# Mutating a minibinder against archaeal SecB

The starting design was an 81-residue minibinder modelled against the preprotein translocase subunit SecB from Euryarchaeota. It lay with its first strand paired along a strand of the target and with the face of its sheet against neighboring helices and a loop. The structures and all verdicts on binding that follow came from calculation, and none was measured in an experiment.

Target sequence: MIKNFDIKSVEARKFVNEYSLPNMRISNKSMITNITKSNEDIKVEFVFTVEYNPNLANIKIEGSLIYSGEDSDIILESWKEKKNEKRMQKIQMPIVQKCLIESVILAKEINIIPPVPLPTMQEKKKDYGAMFG

Starting binder sequence: SNASLQFNMDTYISDEEEDLEEIIEEIKEEYELLSVEDVEIDGYPAKKYTFEDEDGNILIAIAFEMGGRYYLIIMDYKWEN

Modelled complex:
Amino acid sequence: MIKNFDIKSVEARKFVNEYSLPNMRISNKSMITNITKSNEDIKVEFVFTVEYNPNLANIKIEGSLIYSGEDSDIILESWKEKKNEKRMQKIQMPIVQKCLIESVILAKEINIIPPVPLPTMQEKKKDYGAMFG
Amino acid sequence: SNASLQFNMDTYISDEEEDLEEIIEEIKEEYELLSVEDVEIDGYPAKKYTFEDEDGNILIAIAFEMGGRYYLIIMDYKWEN
Repeated sequence: MIKNFDIKSVEARKFVNEYSLPNMRISNKSMITNITKSNEDIKVEFVFTVEYNPNLANIKIEGSLIYSGEDSDIILESWKEKKNEKRMQKIQMPIVQKCLIESVILAKEINIIPPVPLPTMQEKKKDYGAMFG
Repeated sequence: SNASLQFNMDTYISDEEEDLEEIIEEIKEEYELLSVEDVEIDGYPAKKYTFEDEDGNILIAIAFEMGGRYYLIIMDYKWEN
């Protein structure tokens, strides 16, 4: 269970006022940067970035959350050992979903195209993990 | 790469379909193509490519045309070492 989803900082910058949409690459990246023990739960720190290439704009969201679940120790151990653990998707996918929504809002504020091209990808409940399988 | 778990989603946009086809061919040089499916996303006909590298990591590519432009969305989800 995700608790206390806390966005610590948000940056959105447009470097050019006009750009050609053809020949553009939009890179969305979600990184878990740290996981630590927090009582019986785990605290997860993350960074989410959107880059409009080449050097047209960027968005950066930094934050943390608390994950509470019976598998918290398994997740923490896999993080410490840097091992492939599918349970980590329970943390990573909610980060992606929430940060993409926030990025759509931020993109509108600075008048750049949405960081995802399809309407349903801009929706609150899109499950990006399901697209892998 | 950092020792973290990353989700990546890159969207390439071009007015020439050949540009995106070249990216697909570059992916084929490094990944095994498992399947190509004709799908529909938000009412747009699309092609969904599923690739696998030597380590079993999956890469999904989705190609479609919208508003006279060509889109390729590439997603992966893997441990970085």

Backbone hydrogen bonds joined binder F7, M9, T11 and I13 to the target segment running from N23 to S30. Farther across the sheet, nonpolar and aromatic binder side chains met target P117, L118, M121, M131 and F132. At one end, binder Y77 and W79 lay against the target region from K83 to M93. Each round mutated the binder and compared the result with the parent, meaning the best design up to that point.

Round 1. Y71→T replaced a tyrosine on the binder's fifth strand that rested against target P117. The mutation was predicted to destabilize the complex severely, and the parent was kept. Threonine scarcely reached the proline, and binder M9 lost its packing against target M121 and Y128, although binder D42 gained a salt bridge to target K126. An aromatic ring offers a broad surface to a proline ring, and the short threonine probably left that space underfilled.

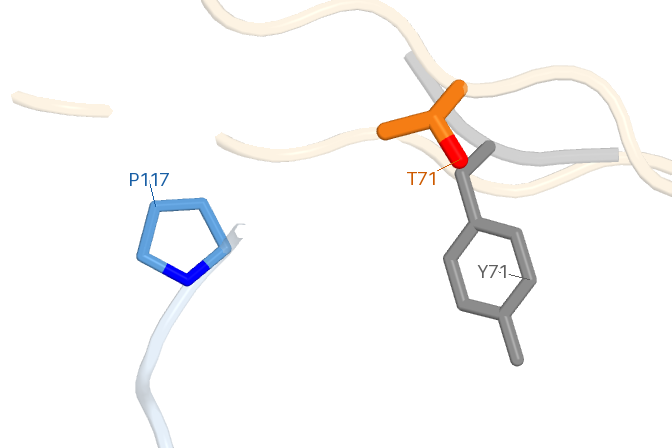
Y71→T beside target P117, with the old side chain in gray, the new one in orange and the target in blue. Dashes in these pictures mark polar contacts in a single prediction; the description keeps to bonds found in a majority of the models.

Round 2. A3→V and K48→Y were made together. Binder A3, in the N-terminal loop, touched target K82, while K48 on the third strand only grazed target M131. The pair was inferior by the score and was dropped. Valine still touched K82, and tyrosine merely brushed target A130. Elsewhere, binder F7 lost target M93, and binder M9 exchanged target M121 for L100. The added bulk apparently found little new surface while disturbing the first strand, but neither mutation could be blamed individually.

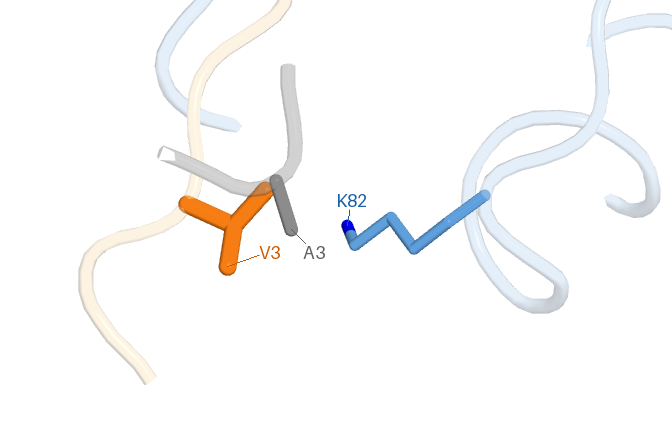
A3→V next to target K82.

Round 3. M66→Q altered a fourth-strand methionine that lay on target P117. It came with W79→F, at a fifth-strand tryptophan that packed against target K83 and hydrogen-bonded to target N84. The combination was computed to be unfavorable, so the parent stood. Glutamine made no lasting contact, while phenylalanine settled against the target's W79 and K82 without a hydrogen bond. A polar amide is a poor substitute for methionine on a nonpolar ring, and phenylalanine lacks the indole NH, so either change could have contributed.

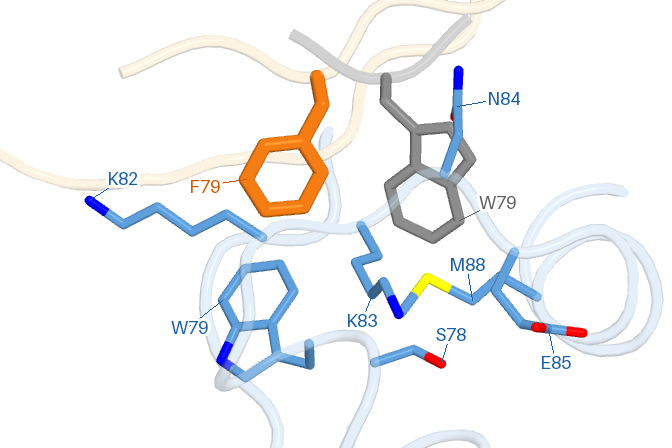
W79→F in the binder, with target W79, K82, K83, N84 and M88 nearby.

Round 4. I62→W enlarged a fourth-strand residue that had only marginal contact with target M131. By the score, the variant was inferior to the parent and went no further. Tryptophan engaged M131 no better, while binder I60 lost target F132, binder M75 lost target M131, and binder M9 lost target Y128. The large ring probably displaced the target's C-terminal helix from the residues that had been holding it.

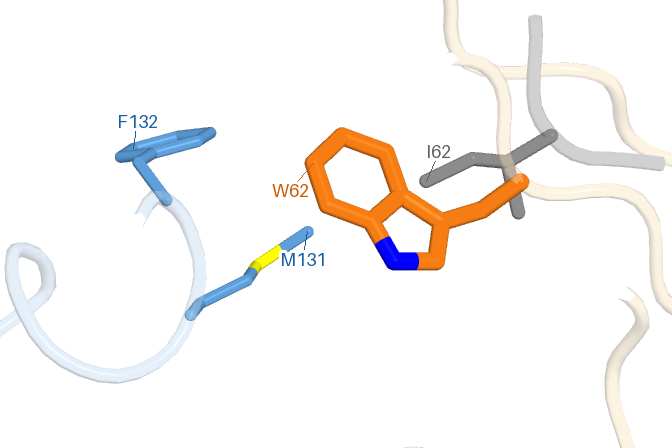
I62→W near target M131 and F132.

Round 5. I41→V removed a methyl group from a second-strand residue that sat against target L118. This mutation was predicted to stabilize the complex, and the variant became the parent. Valine preserved the L118 contact, while a hydrogen bond between binder M9 and target N28 disappeared. The contacts did not explain the gain, though they showed that a smaller branched side chain could still reach the leucine.

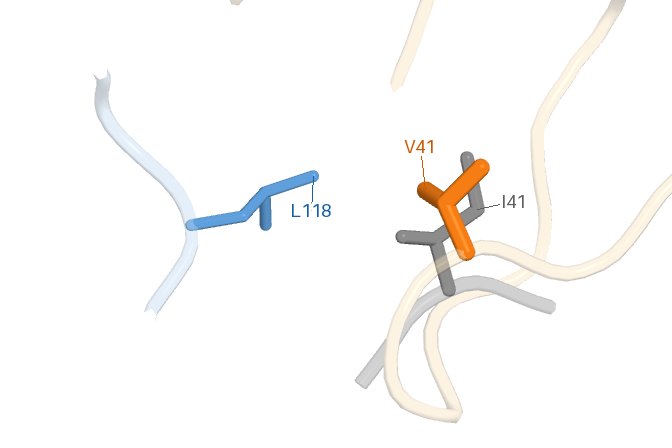
I41→V against target L118.

Round 6. D10→E lengthened a first-strand residue that packed on and hydrogen-bonded to target S27. Alongside it, D76→S changed a fifth-strand residue in only glancing contact with target F132. The result was computed to be strongly unfavorable and was discarded. Glutamate kept the S27 contacts and formed a salt bridge with target R25, while serine stayed peripheral. However, binder F7, N8 and Y44 lost their packing against target Q92, K29 and L118, respectively. An exposed salt bridge often contributes little because water competes for both charges, and it may not have offset these losses. The two mutations were not tested apart.

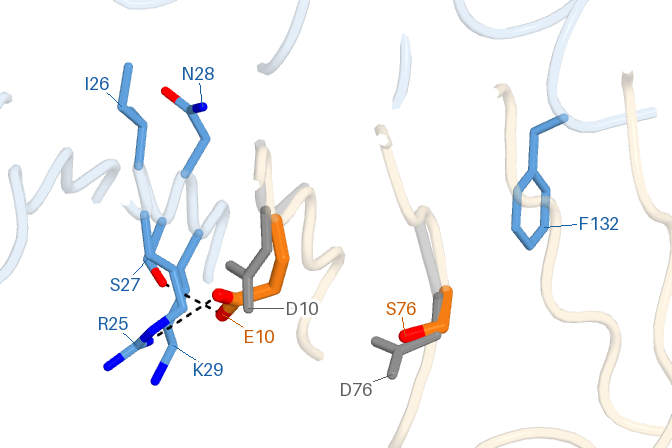
D10→E and D76→S, shown with target R25, S27, K29 and F132.

Round 7. F7→Y and M9→P both fell in the first strand. Binder F7 paired with the backbone of target S30 and packed against target Q92, M93 and V96. Binder M9 paired with target N28 and reached target M121 and Y128. The variant was far inferior by the score and was rejected. It could not be placed on the target with confidence, so no new contacts could be assigned. Proline has no backbone NH and fits poorly within a paired strand, making it a likely cause. The tyrosine hydroxyl may also have been ill suited to largely nonpolar surroundings.

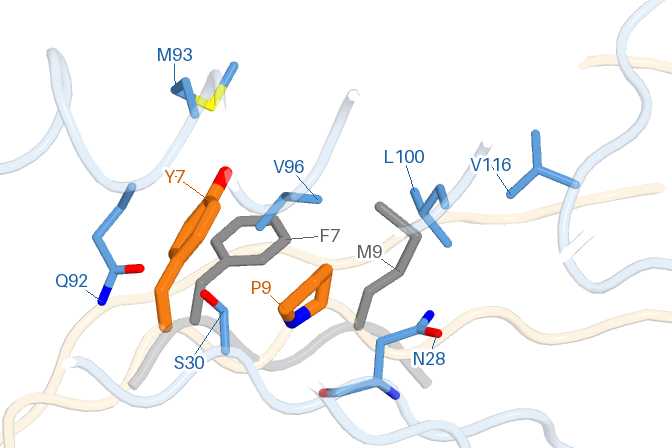
F7→Y and M9→P among target N28, S30, Q92, M93 and V96.

Round 8. S14→F replaced a serine at the end of the first strand that hydrogen-bonded to target N23. The mutation was computed to be essentially neutral, and the parent was retained. Phenylalanine found no steady partner, while binder M9 recovered its hydrogen bond to target N28. The serine's bond was apparently dispensable, and the ring had little to pack against at this edge.

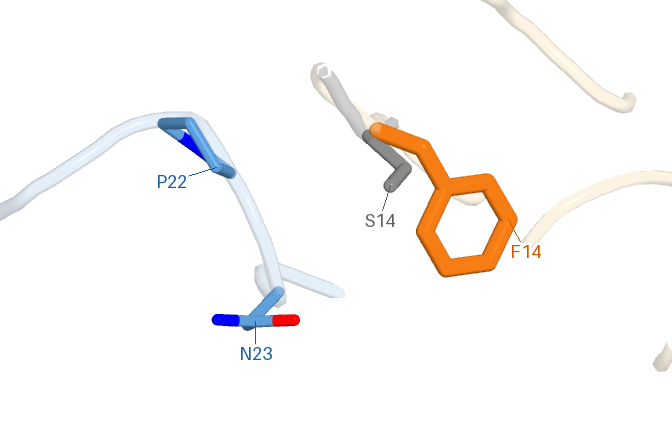
S14→F beside target P22 and N23.

Round 9. S4→T and T11→I changed two more first-strand residues. Binder S4 barely met target M31 and I32, whereas T11 paired with the backbone of target I26 and touched target P117. Together they were predicted to stabilize the complex, and both were carried forward. The new T4 packed against target T33, and I11 kept the old contacts while adding target V116. Binder F7 also gained target Y128, and binder I62 gained target M131. Both new residues are β-branched, which suits a strand, and isoleucine plausibly matched the valine and proline surface better than a hydroxyl did. The credit could not be divided between them.

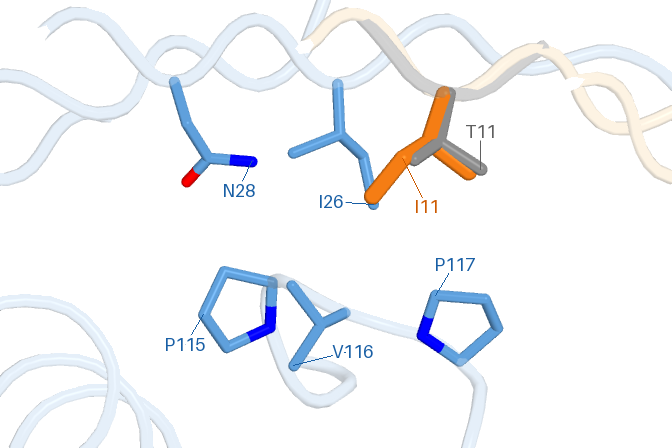
T11→I with target I26, V116 and P117.

Round 10. M9→D was combined with W79→Y. Binder M9 hydrogen-bonded to target N28 and packed against target M121 and Y128. Binder W79 by now lay against the target's W79, K82 and K83 and bonded to the K83 backbone. The pair was computed to be highly unfavorable and was not adopted. No reliable bound arrangement emerged. Aspartate was the likelier culprit, since it put a short, charged group where methionine had filled a nonpolar space, whereas tyrosine retained both a ring and a hydrogen-bond donor.

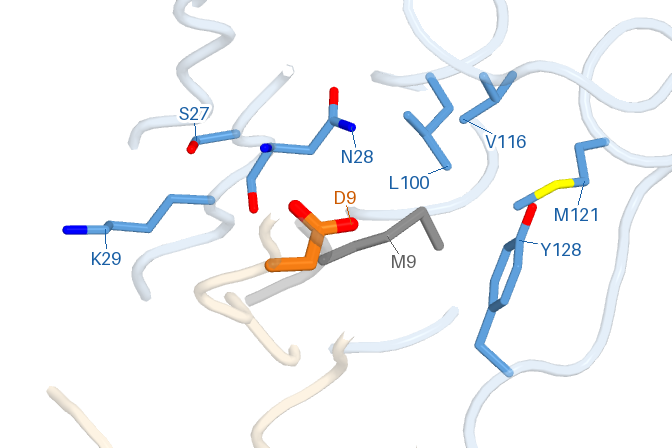
M9→D laid onto the parent's pose, with target N28, L100, V116, M121 and Y128.

Round 11. K48→A shortened the third-strand lysine that skimmed target M131. The score did not distinguish the variant from the parent, which stayed in place. Alanine made no persistent contact, and binder Q6 lost its packing against target K29. The lysine therefore seemed to contribute little to the interface.

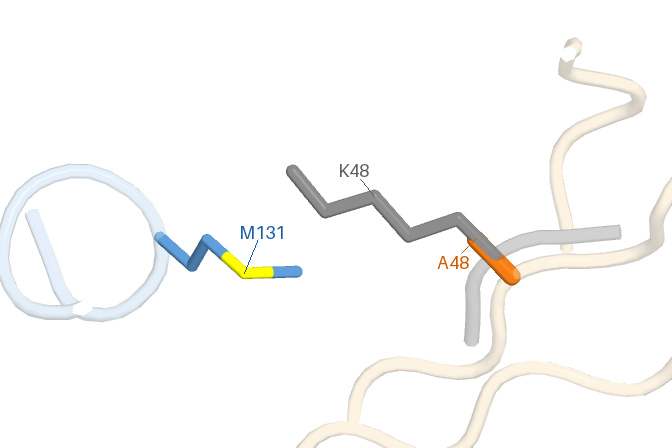
K48→A near target M131.

Round 12. Y77→Q and W79→Y were introduced on the fifth strand. Binder Y77 packed against target Q89, Q92, M93 and F132, while binder W79 contacted the target's W79, K82 and K83. This variant was superior by the score and became the parent. Glutamine kept F132 and formed hydrogen bonds with target N84 and Q92. Tyrosine preserved the tryptophan's contacts, including the bond to the K83 backbone, and added N84. Binder A3 and Q6 also gained hydrogen bonds to target K82 and K29. An amide can both donate and accept hydrogen bonds, which probably suited this polar patch, although neither mutation was isolated. The presence of Y79 here strengthened the case against aspartate in round 10.

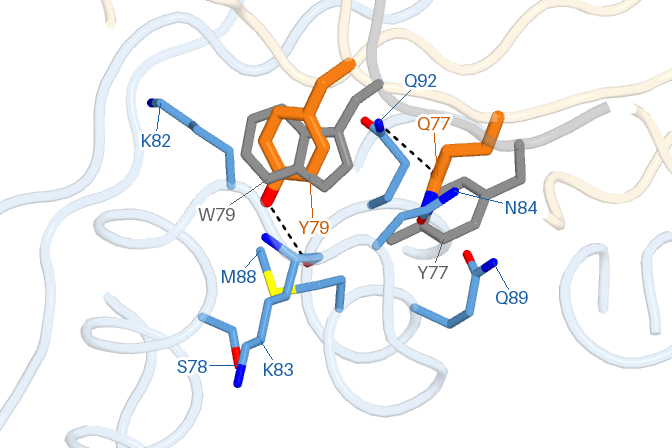
W79→Y and Y77→Q with target K82, K83, N84, Q89 and Q92.

Round 13. D15→E and D42→V changed two loop residues. Binder D15 touched target P22, while D42 packed against target L118 and T120 and hydrogen-bonded to T120, including its backbone. The prediction was that the pair destabilized the complex, so it was set aside. Glutamate still touched P22, but valine gave up all the aspartate's contacts and met only target P119. Losing the T120 bonds was the more evident cost, though D15→E may have played a part.

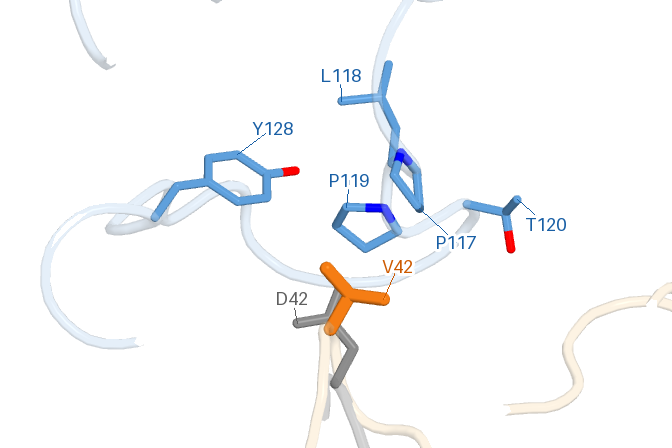
D42→V beside target L118, P119 and T120.

Round 14. L5→A truncated a first-strand leucine that packed against target I32 and M88 and used its backbone to bond to target I32 and Q92. This single mutation was predicted to destabilize the complex greatly and was rejected. Alanine kept the backbone bonds and the I32 contact but no longer reached M88. Nearby, binder A3, T4 and Q6 lost interactions with target K82, T33 and K29. The leucine side chain probably anchored this whole end of the strand.

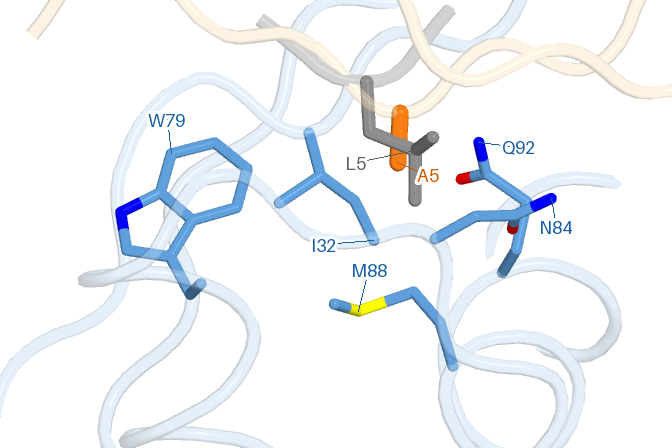
L5→A with target I32, M88 and Q92.

Round 15. D42→P replaced the loop aspartate that bonded to target T120 and touched target L118. It was paired with F64→Y, at a fourth-strand residue also resting on L118. The change was computed to be unfavorable, leaving the parent unaltered. Proline only brushed target P119, while tyrosine traded its L118 packing for a hydrogen bond to the backbone of target P117. Binder M9 and I11 also lost target M121 and V116. As in round 13, the missing T120 bonds offered a plausible explanation, but a second mutation again prevented a firm assignment.

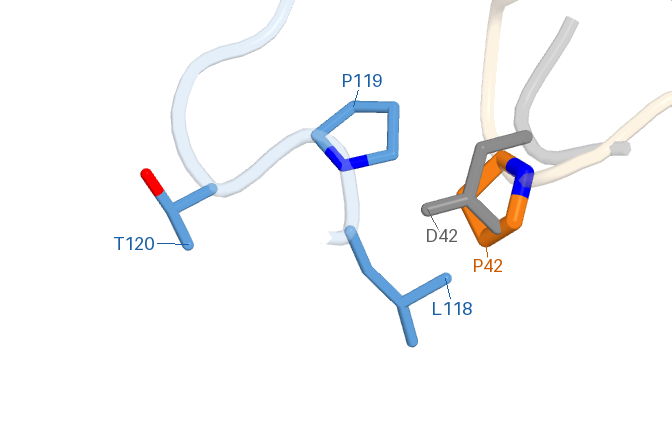
D42→P next to target L118, P119 and T120.

Round 16. L5→T put a small polar residue in place of the leucine that packed against target I32 and M88. The variant proved far inferior by the score and was not kept. Threonine still touched I32 and bonded to target Q92, but it lost both M88 and the backbone pairing with I32. Binder A3, T4 and Q6 lost the same interactions as with alanine. Both results suggested that this position needed a nonpolar side chain long enough to reach M88, and that a preference for strands was not enough.

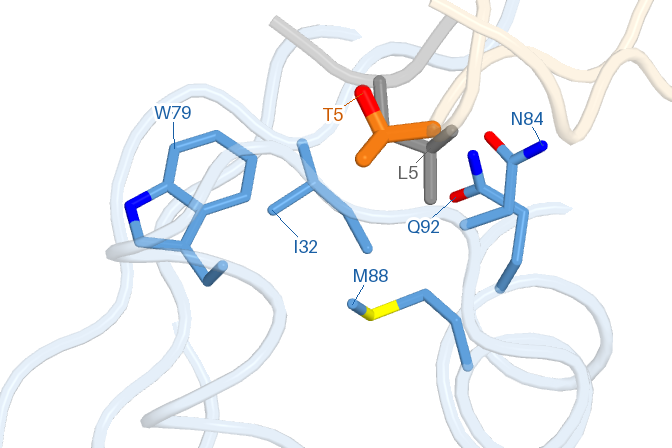
L5→T with target I32, M88 and Q92.

The best design overall was the one from round 12, carrying S4→T, T11→I, I41→V, Y77→Q and W79→Y. It was far superior to the starting design by the score, and its interface was predicted with confidence.

Final binder sequence: SNATLQFNMDIYISDEEEDLEEIIEEIKEEYELLSVEDVEVDGYPAKKYTFEDEDGNILIAIAFEMGGRYYLIIMDQKYEN

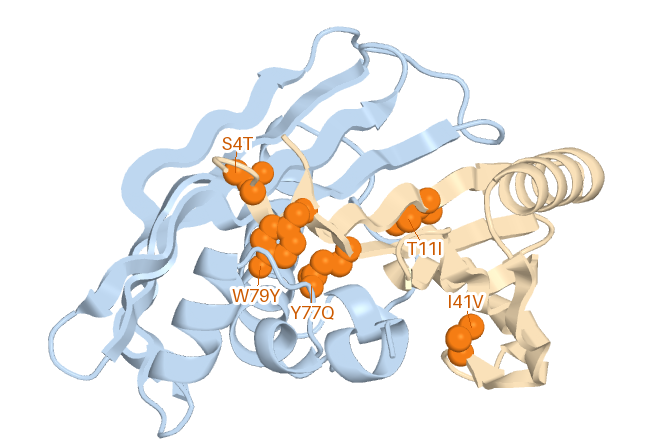
The final complex, with the target in pale blue, the binder in pale orange and the side chains that differ from the start as orange spheres.

For this target, the predictions favored an unbroken binder strand paired along target P22 to I32, with substantial nonpolar side chains at positions 5, 7, 9 and 11. Binder L5 reached target M88, F7 met M93 and V96, M9 met M121 and Y128, and I11 covered V116 and P117. Across the sheet, they favored binder Y71 and M66 on target P117, V41 and F64 on target L118, and medium-sized nonpolar residues at 60, 62, 73 and 75 against target M131 and F132. The preferred polar partners were binder D42 for target T120, Q77 for target N84 and Q92, and Y79 for the target K83 backbone. The evidence was clearest for positions 5 and 71, since many other preferences rested on paired mutations or on contacts alone.

The predictions argued against shortening binder L5 or Y71, crowding position 62 with tryptophan, placing proline or a charge at position 9, and giving up the hydrogen bonds at position 42. The single substitutions tried at the peripheral positions 14 and 48 made little difference, and new polar contacts did not rescue variants that had lost established packing.